# Reading a nanobody interface change by change: an SCP2 domain-containing protein as the target

## The starting pose

The target is a bacterial SCP2 domain-containing protein; the sequence here may be just one domain of it. The binder is a nanobody, and both chains are numbered straight through from their first residue, so antibody numbering schemes don't apply.

Target sequence: MRFLTAEWVDALDAALDAAHDVAEATRGIELVVQQEIHFAPEGDSAFHMSFQRGRVSARHGRHAEPDICFSQDYDTAVAIATGRLSAQTAFLQHRLRVQGDVVRLLEYQGALARVADVFAQLRENTEY

Starting nanobody: EVQLVESGGGLVQAGGSLRLSCVASGITRSSHLMAWYRQPPGNERDWVATIILDKLMYADSVKGRFTVSRDNAKNTLYLQMNSLEPEDTATYYCWDHDYDIWGQGTLVTVSS

The two are predicted to dock like this:
């Protein structure tokens, strides 16, 4: 399955739903995160993740009222998803733009690491 | 309108020190995250240091020599630069994440 396609987002959603460690790490989190990726092979791509006190879902497209929005180009998104670049380093280097409350992202670093582990699980079946 | 103005740049000999200031005007709330970047002549802009709440982060090339701090009462971000090297020659820019704005920059030249 190709990275950032509707099929890939559906697989991400299923993997997030099955991840016990994600559920445990996100029990205290209520948040909607929008992802905007530019210059993907088929054009711009978007998906959003919803954190509902231990339940995490992913949906293709744009949420009406996200709390935080990440914007990055495709190459940056691939580097993060494959573990070659941390999201924190990408942010500091201005390769990942964050709109919204960055203080909440700092507080949630441990939970975001558990979500990143799910991206790593999909890596073997993902075409970049 | 929110504006950032850097000052304190200049010419200094290697081994010397400078303190840069970045004054924010037109703000209604103190920002949570501010940072310093630098652009060496003919090169890309590089990250230098970030302050987020009470956390301080530094690029490896400046760690131990530079200190970022701020005075929220004065809406001012500082960069104390010690043990300056010719490689530190650059235009230094202040960035405010919350308003997504940059200052115009202040030039630092370190001579050997």

The nanobody sits on a largely greasy patch. From the target's helices come Phe91, Leu92, Val102, Val103, Leu105 and Leu106, with Gln88 and Gln109 as polar neighbours. His94 lies in a loop, and Arg97 and Val98 lie in a strand.

In CDR1, the binder's His32 rests on Val103 and its Leu33 on Phe91 and Val102. In CDR2, Ile52 covers Val102 and Leu106, while Leu53 touches Val103. In CDR3, Trp95 lies against Phe91 and His94, and His97 meets Phe91 and Val102 while its side chain hydrogen-bonds to the backbone of Val98. The framework helps too: Tyr37 and Trp102 contact His94, Trp47 contacts Leu92, and Tyr37 also hydrogen-bonds to Leu92's backbone.

Poses and outcomes alike are computed from the modelled interface; none of this has been measured at the bench. Each candidate below is compared with the parent sequence, meaning the best design up to that point.

## CDR1 and CDR2 over the helices

The first candidate carries His32Tyr, in CDR1. In this binder, His32Tyr is predicted to reduce binding by a wide margin. The parent's His32 sits against the target's Val103, but with tyrosine the model no longer settles on a trustworthy placement, so there are no new contacts to read. The larger ring may simply be too big for this spot. The parent sequence stays as it was.

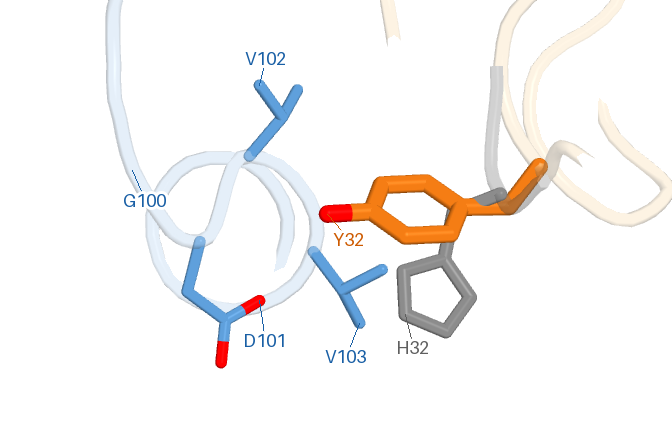
Close-up of His32Tyr, with the old side chain in gray, the new one in orange and target residues Gly100, Asp101, Val102 and Val103 in blue. Dashes in these pictures mark polar contacts in a single prediction; a bond that most other predictions lack is treated as absent in the text.

The next candidate tries His32Gly at the same position. Binding to the target under His32Gly is predicted to be impaired, though less severely than with tyrosine. Glycine has no side chain to reach Val103, and the binder's Trp95 also loses its contact with Phe91. The missing side chain probably explains at least part of the drop. The parent keeps His32.

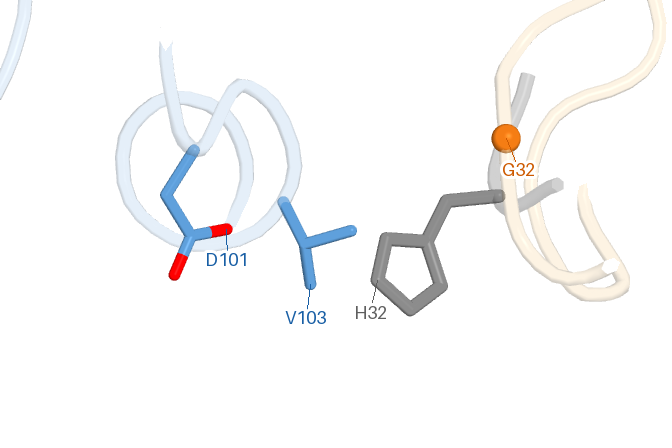
Close-up of His32Gly near the target's Asp101 and Val103.

Now CDR2, with Ile52Trp. The Ile52Trp variant: no gain, no loss, as far as the model predicts. Trp52 covers more of the target than Ile52 did, touching Phe91, Val102, Leu105 and Leu106, and its side chain hydrogen-bonds to Val102's backbone. Nearby, the binder's Thr50 and Met57 pick up Leu92, and Leu53 picks up Leu106. But Leu33 lets go of Val102 and Trp95 lets go of Phe91, so the gains and losses may cancel. This change is not carried forward.

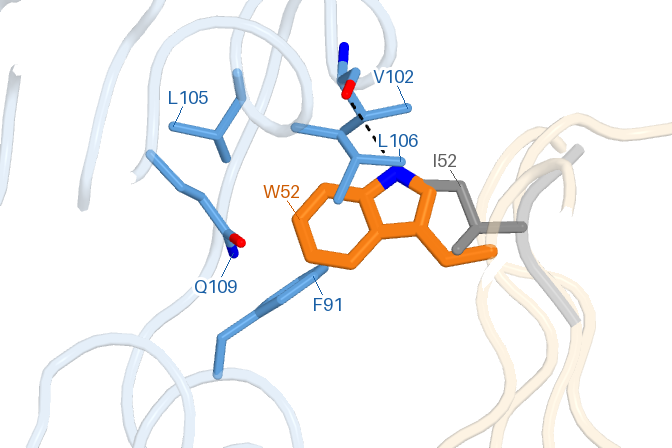
Close-up of Ile52Trp with the target's Phe91, Val102, Leu105, Leu106 and Gln109.

Lys55Tyr is also in CDR2. In this binder, Lys55Tyr is not expected to alter binding. Neither the lysine nor the tyrosine holds a lasting contact with the target in these models, which fits a flat result. The one difference is that the binder's Met57 now touches Leu92, and that doesn't appear to count for much. Lys55 stays in the parent.

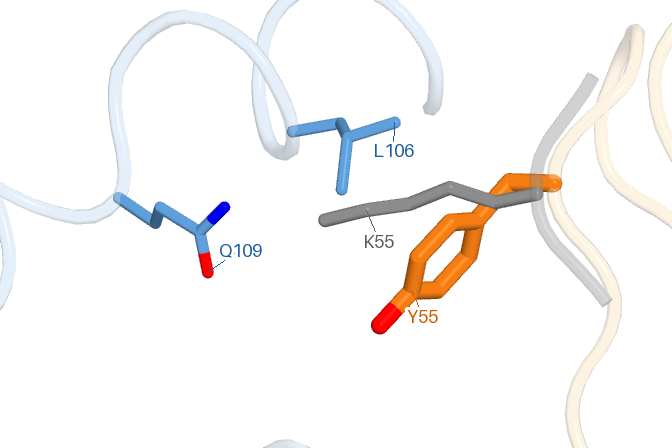
Close-up of Lys55Tyr, with the target's Leu106 and Gln109 drawn.

## CDR3 near Arg97, and the edge of CDR2

Asp98Glu moves us to CDR3. Binding to the target under Asp98Glu is predicted to be improved. The contacts don't say why: neither residue reaches the target steadily, and the negative charge is the same in both, on a slightly longer side chain in glutamate. Treat it as a useful result without a clear mechanism. Glu98 joins the parent sequence.

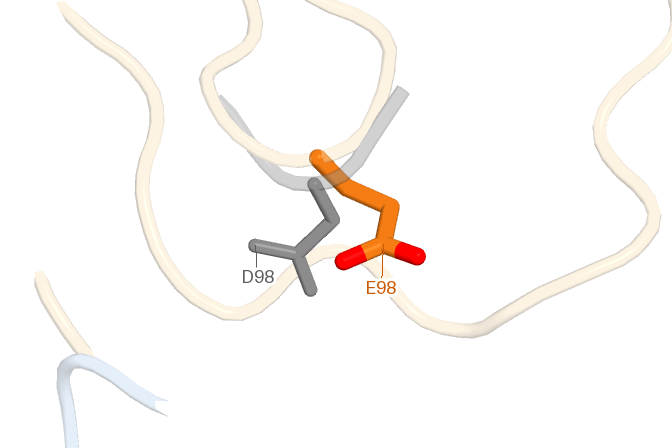
Close-up of Asp98Glu, where no target residue is close enough to be drawn.

Asp100Gln is two residues along in the same loop. The Asp100Gln variant: drop, predicted to bind the target far worse. In the parent, the binder's Asp100 forms a salt bridge with the target's Arg97. Glutamine is polar but uncharged, so it cannot make that ionic pair, and the model finds no reliable placement for it. Losing the charge is the likely reason. Asp100 stays.

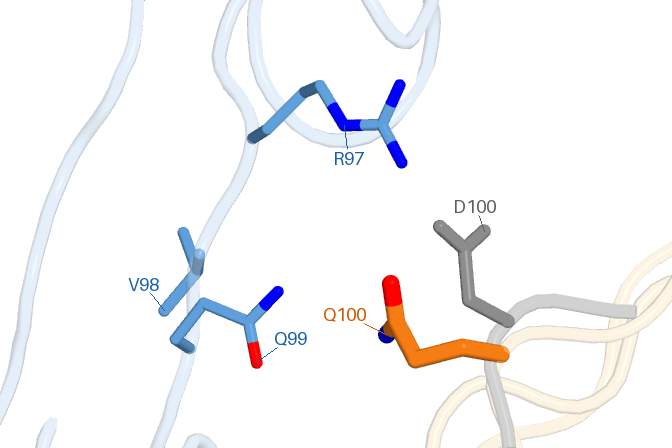
Close-up of Asp100Gln beside the target's Arg97, Val98 and Gln99.

Thr50Leu sits at the edge of CDR2. In this binder, Thr50Leu is predicted to boost binding. The contact list hardly moves, since threonine and leucine each only graze the target's Leu92. Leucine is the greasier of the two, which may suit a leucine neighbour, but the contacts alone don't establish that. Leu50 is carried forward alongside Glu98.

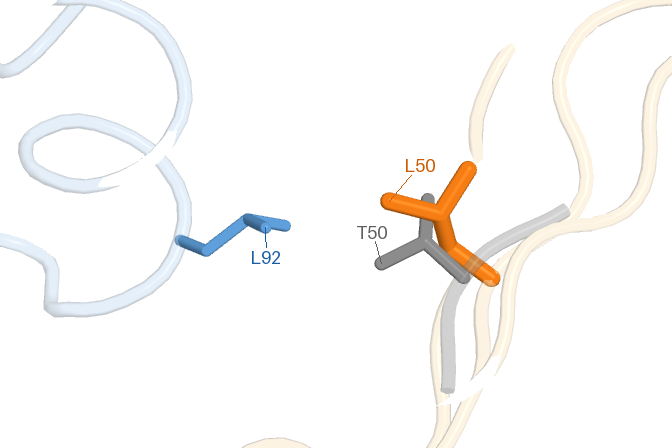
Close-up of Thr50Leu next to the target's Leu92.

Back in CDR3, the next candidate has His97Arg. Binding to the target under His97Arg is predicted to be badly impaired. The parent's His97 touches Phe91 and Val102 and hydrogen-bonds through its side chain to Val98's backbone. With arginine, the model offers no dependable pose. A long, charged side chain is probably a poor match for a place bordered by Phe91 and Val102. His97 remains.

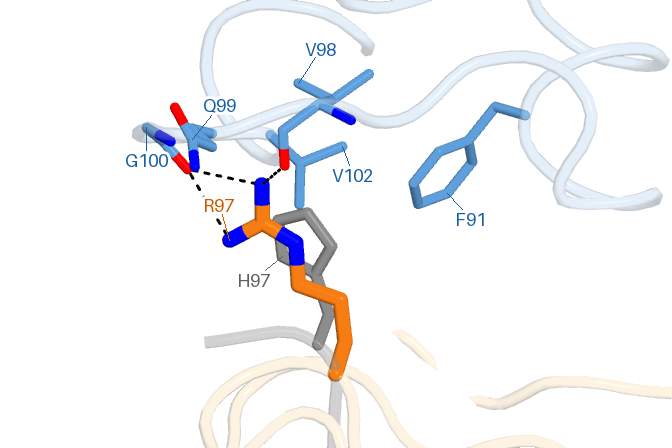
Close-up of His97Arg with the target's Phe91, Val98, Gln99, Gly100 and Val102.

## Around Phe91 and Val102

Leu33Phe returns to CDR1. The Leu33Phe variant: drop, predicted to bind the target far worse. In the parent, Leu33 lies against the target's Phe91 and Val102. Phenylalanine is just as greasy but bulkier, and the predicted complex loses its defined arrangement. Size, rather than polarity, looks like the problem. Leu33 stays.

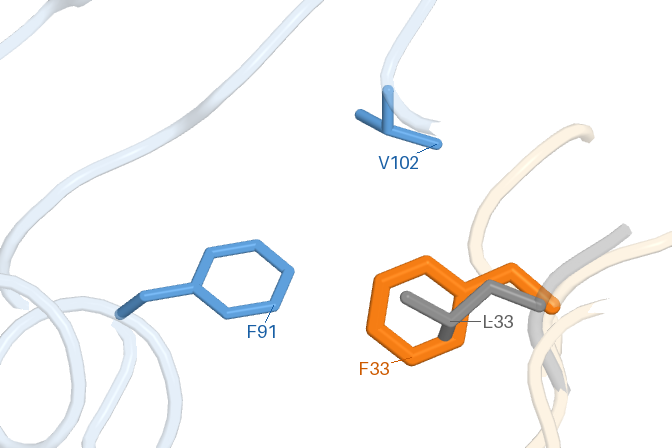
Close-up of Leu33Phe against the target's Phe91 and Val102.

Trp95Ser swaps a large CDR3 aromatic for a small polar residue. In this binder, Trp95Ser is predicted to reduce binding drastically. Trp95 covers Phe91 and His94, whereas Ser95 only brushes His94. Leu50 moves onto Phe91, Leu53 onto Leu106, and His97 hydrogen-bonds to His94. Against that, His97 loses both Val102 and its bond to Val98's backbone, and His32 loses Val103. The new contacts evidently don't make up for the lost aromatic surface. Trp95 is kept.

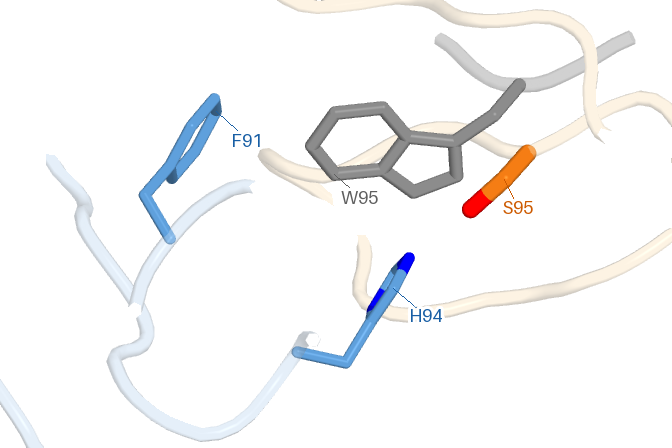
Close-up of Trp95Ser near the target's Phe91 and His94.

His97Glu tests the opposite charge from arginine. Binding to the target under His97Glu is predicted to be severely impaired. As before, the parent's histidine has Phe91, Val102 and Val98's backbone to work with, and the glutamate version gives no pose worth trusting. Since positive and negative replacements both do badly, charge of either sign seems unwelcome here. His97 remains in the parent.

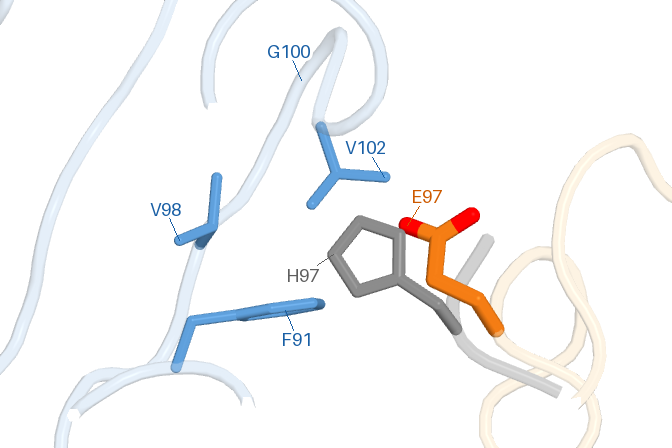
Close-up of His97Glu with the target's Phe91, Val98, Gly100 and Val102.

Ile52Phe revisits CDR2. The Ile52Phe variant: drop, predicted to bind the target far worse. Oddly, the contacts look healthy: Phe52 keeps Val102 and Leu106 and adds Val103. Nothing in them accounts for so large a fall, and bulk alone won't do as an explanation, because the even larger tryptophan came out level at this position. Ile52 stays.

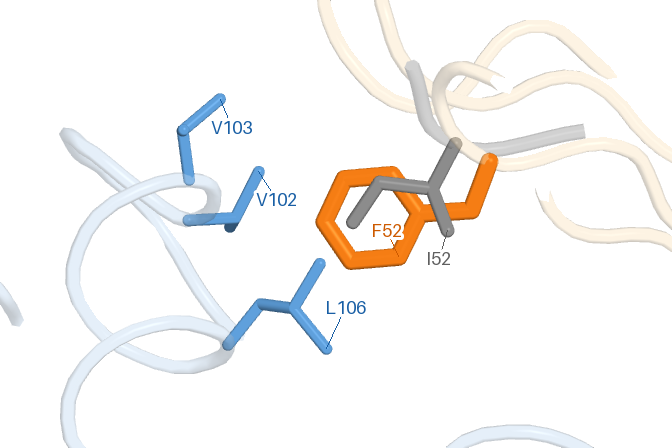
Close-up of Ile52Phe against the target's Val102, Val103 and Leu106.

His97Asn puts a small, neutral, polar residue at position 97. In this binder, His97Asn is predicted to boost binding. Asn97 gives up Val102 but keeps Phe91 and the side-chain hydrogen bond to Val98's backbone. It also bonds to the target's Arg97 through both its side chain and its own backbone, while the binder's Asp100 now lies against Arg97 as well. An uncharged polar side chain probably suits this mixed spot. Asn97 joins Glu98 and Leu50 in the parent sequence.

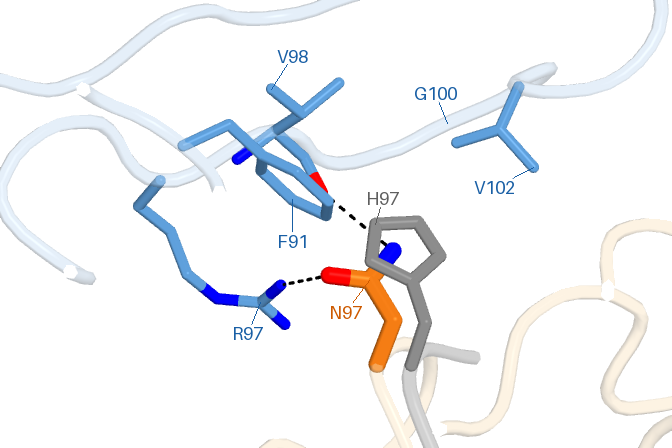
Close-up of His97Asn with the target's Phe91, Arg97, Val98, Gly100 and Val102.

## CDR2, CDR1 and Asp100

Ile52Trp comes up again, now in the updated parent. Binding to the target under Ile52Trp is predicted to be improved this time. Ile52 touches only Leu106 in this parent. Trp52 reaches Val102, Leu105, Leu106 and Gln109, and its side chain hydrogen-bonds to Val102's backbone. Leu53 also gains Leu106. Unlike the first attempt, no neighbouring contact is lost, which may be why the larger surface now pays off. Trp52 is carried forward.

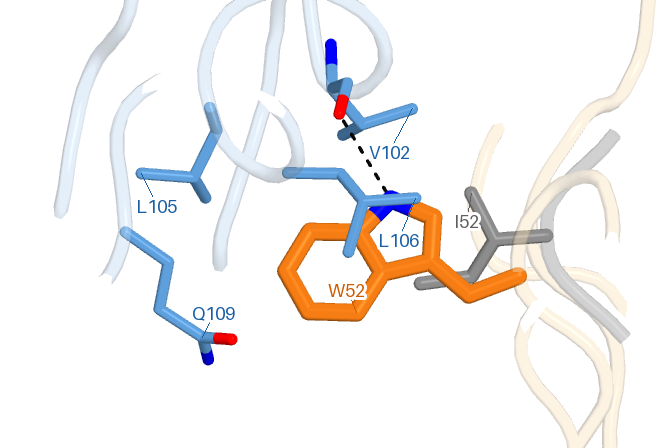
Close-up of Ile52Trp in the updated parent, with the target's Val102, Leu105, Leu106 and Gln109.

Leu33Ile is a subtle change in CDR1. The Leu33Ile variant: no gain, no loss, by prediction. Isoleucine touches the same Phe91 and Val102 as leucine, and the binder's His32 adds a contact with Val102. The two side chains are alike in size and greasiness, so a level result is unsurprising. Leu33 stays in the parent.

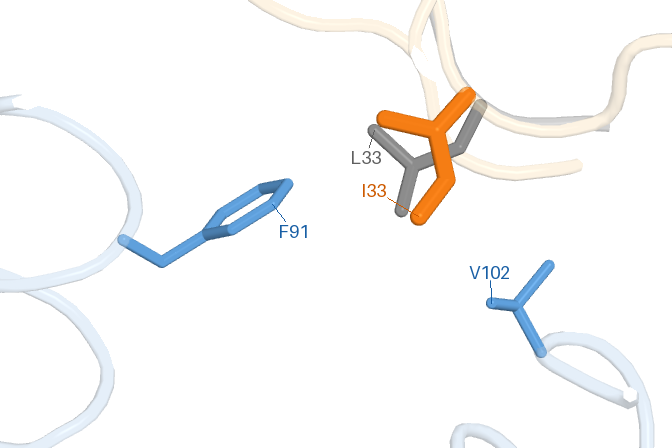
Close-up of Leu33Ile against the target's Phe91 and Val102.

Leu33Asp puts a negative charge in the same place. In this binder, Leu33Asp is predicted to reduce binding greatly. Leucine's contacts with Phe91 and Val102 have no readable replacement, because the model cannot place the variant with confidence. A charged group facing two greasy residues is the likely trouble. Leu33 is retained.

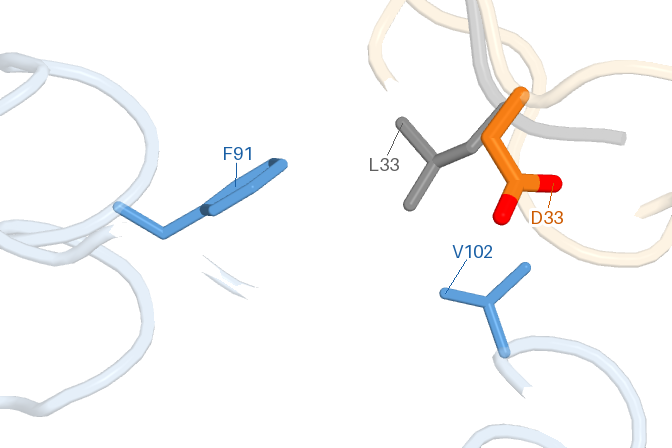
Close-up of Leu33Asp, laid onto the earlier design's pose, with the target's Phe91 and Val102.

Leu53Trp enlarges the CDR2 residue next to Trp52. Binding to the target under Leu53Trp is predicted to be heavily impaired. In the parent, Leu53 rests on Leu106; with tryptophan, the predicted placement becomes unreliable. There may not be room for so large a side chain here. Leu53 stays.

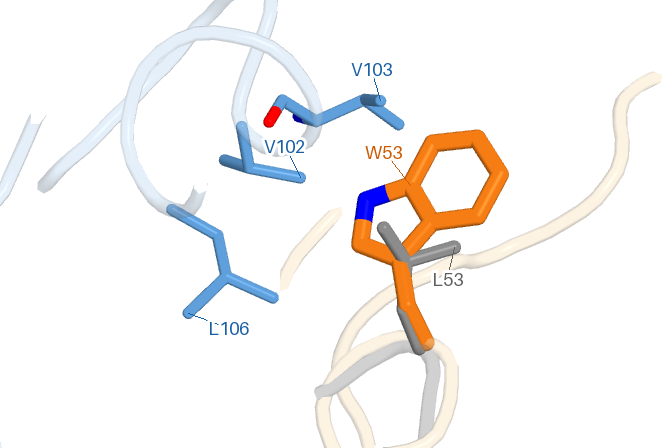
Close-up of Leu53Trp, laid onto the earlier design's pose, with the target's Val102, Val103 and Leu106.

Leu33Gly removes the side chain at position 33. The Leu33Gly variant: drop, predicted to bind the target far worse. Gly33 has no steady contact with the target, and the whole pose shifts. Trp52 moves onto Val103 and Met57 onto Leu106, but Trp52 loses Leu105 and its bond to Val102's backbone, and His32 loses Val103. Leu33 seems to help hold the binder in place. It remains.

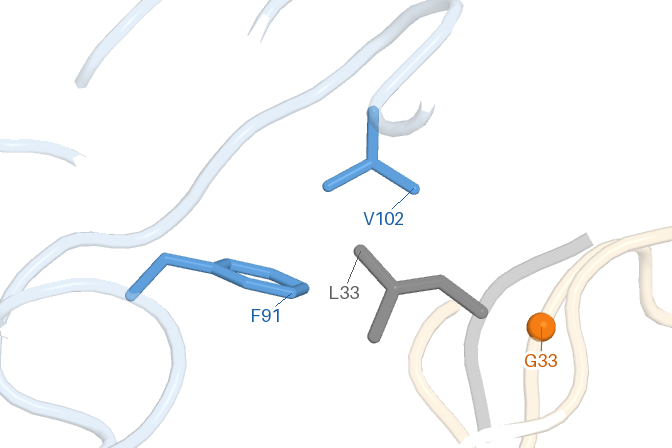
Close-up of Leu33Gly near the target's Phe91 and Val102.

Asp100Leu replaces the CDR3 acid with a greasy residue. In this binder, Asp100Leu is predicted to reduce binding severely. The parent's Asp100 both touches Arg97 and forms a salt bridge with it. Leucine cannot pair with that positive charge, and no credible pose emerges. As with glutamine, the missing negative charge is the probable cause. Asp100 stays.

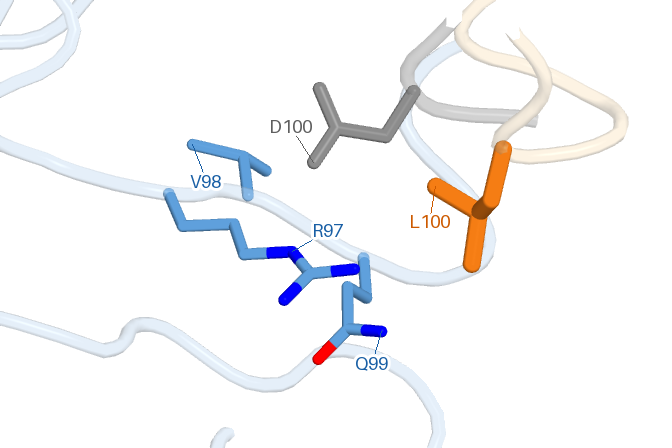
Close-up of Asp100Leu beside the target's Arg97, Val98 and Gln99.

## The finished design

The best design overall is the parent sequence as it now stands, with Thr50Leu/Ile52Trp/His97Asn/Asp98Glu relative to the start. It is predicted to bind far better than the starting nanobody, and its modelled interface is confident.

Final nanobody: EVQLVESGGGLVQAGGSLRLSCVASGITRSSHLMAWYRQPPGNERDWVALIWLDKLMYADSVKGRFTVSRDNAKNTLYLQMNSLEPEDTATYYCWDNEYDIWGQGTLVTVSS

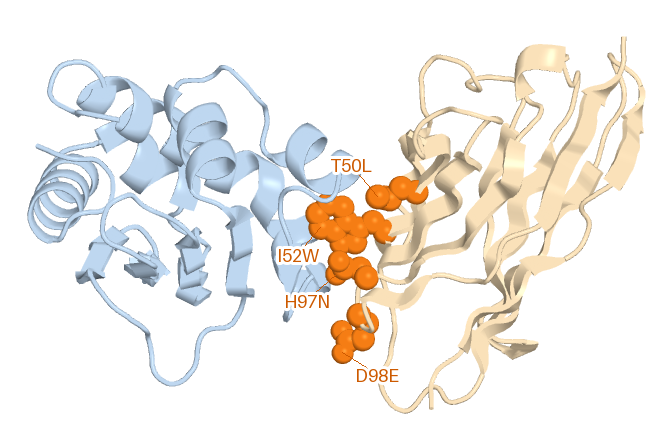
The whole final complex, with the target in pale blue, the binder in pale orange and the side chains that differ from the start as orange spheres.

## What this target wants from a binder

The predictions favor a snug, greasy core with a few well-placed polar contacts. Facing Phe91 and Val102, binder position 33 wants a mid-sized aliphatic: leucine and isoleucine come out level, while phenylalanine, aspartate and glycine all fall far behind. Position 95 wants its broad tryptophan over Phe91 and His94, not a small serine.

In CDR2, tryptophan at 52 is favored in the later parent, where it spans Val102 to Gln109, but it was neutral in the starting one, so its value depends on its surroundings. Avoid phenylalanine there, even though the contacts don't explain why. Keep leucine at 53 and don't enlarge it to tryptophan. Histidine at 32 beats both glycine and tyrosine.

Near the strand, position 100 needs a negative charge for Arg97; neither glutamine nor leucine substitutes. Position 97 prefers neutral, compact asparagine over histidine, and arginine and glutamate are best avoided. Leucine at 50 and glutamate at 98 are each favored too, for reasons the contacts leave open. Position 55 tolerates tyrosine, though in the final model its lysine does reach Leu106 and Gln109. Framework residues Tyr37, Trp47 and Trp102 also touch the target, but they were never varied, so their importance is untested even in the model.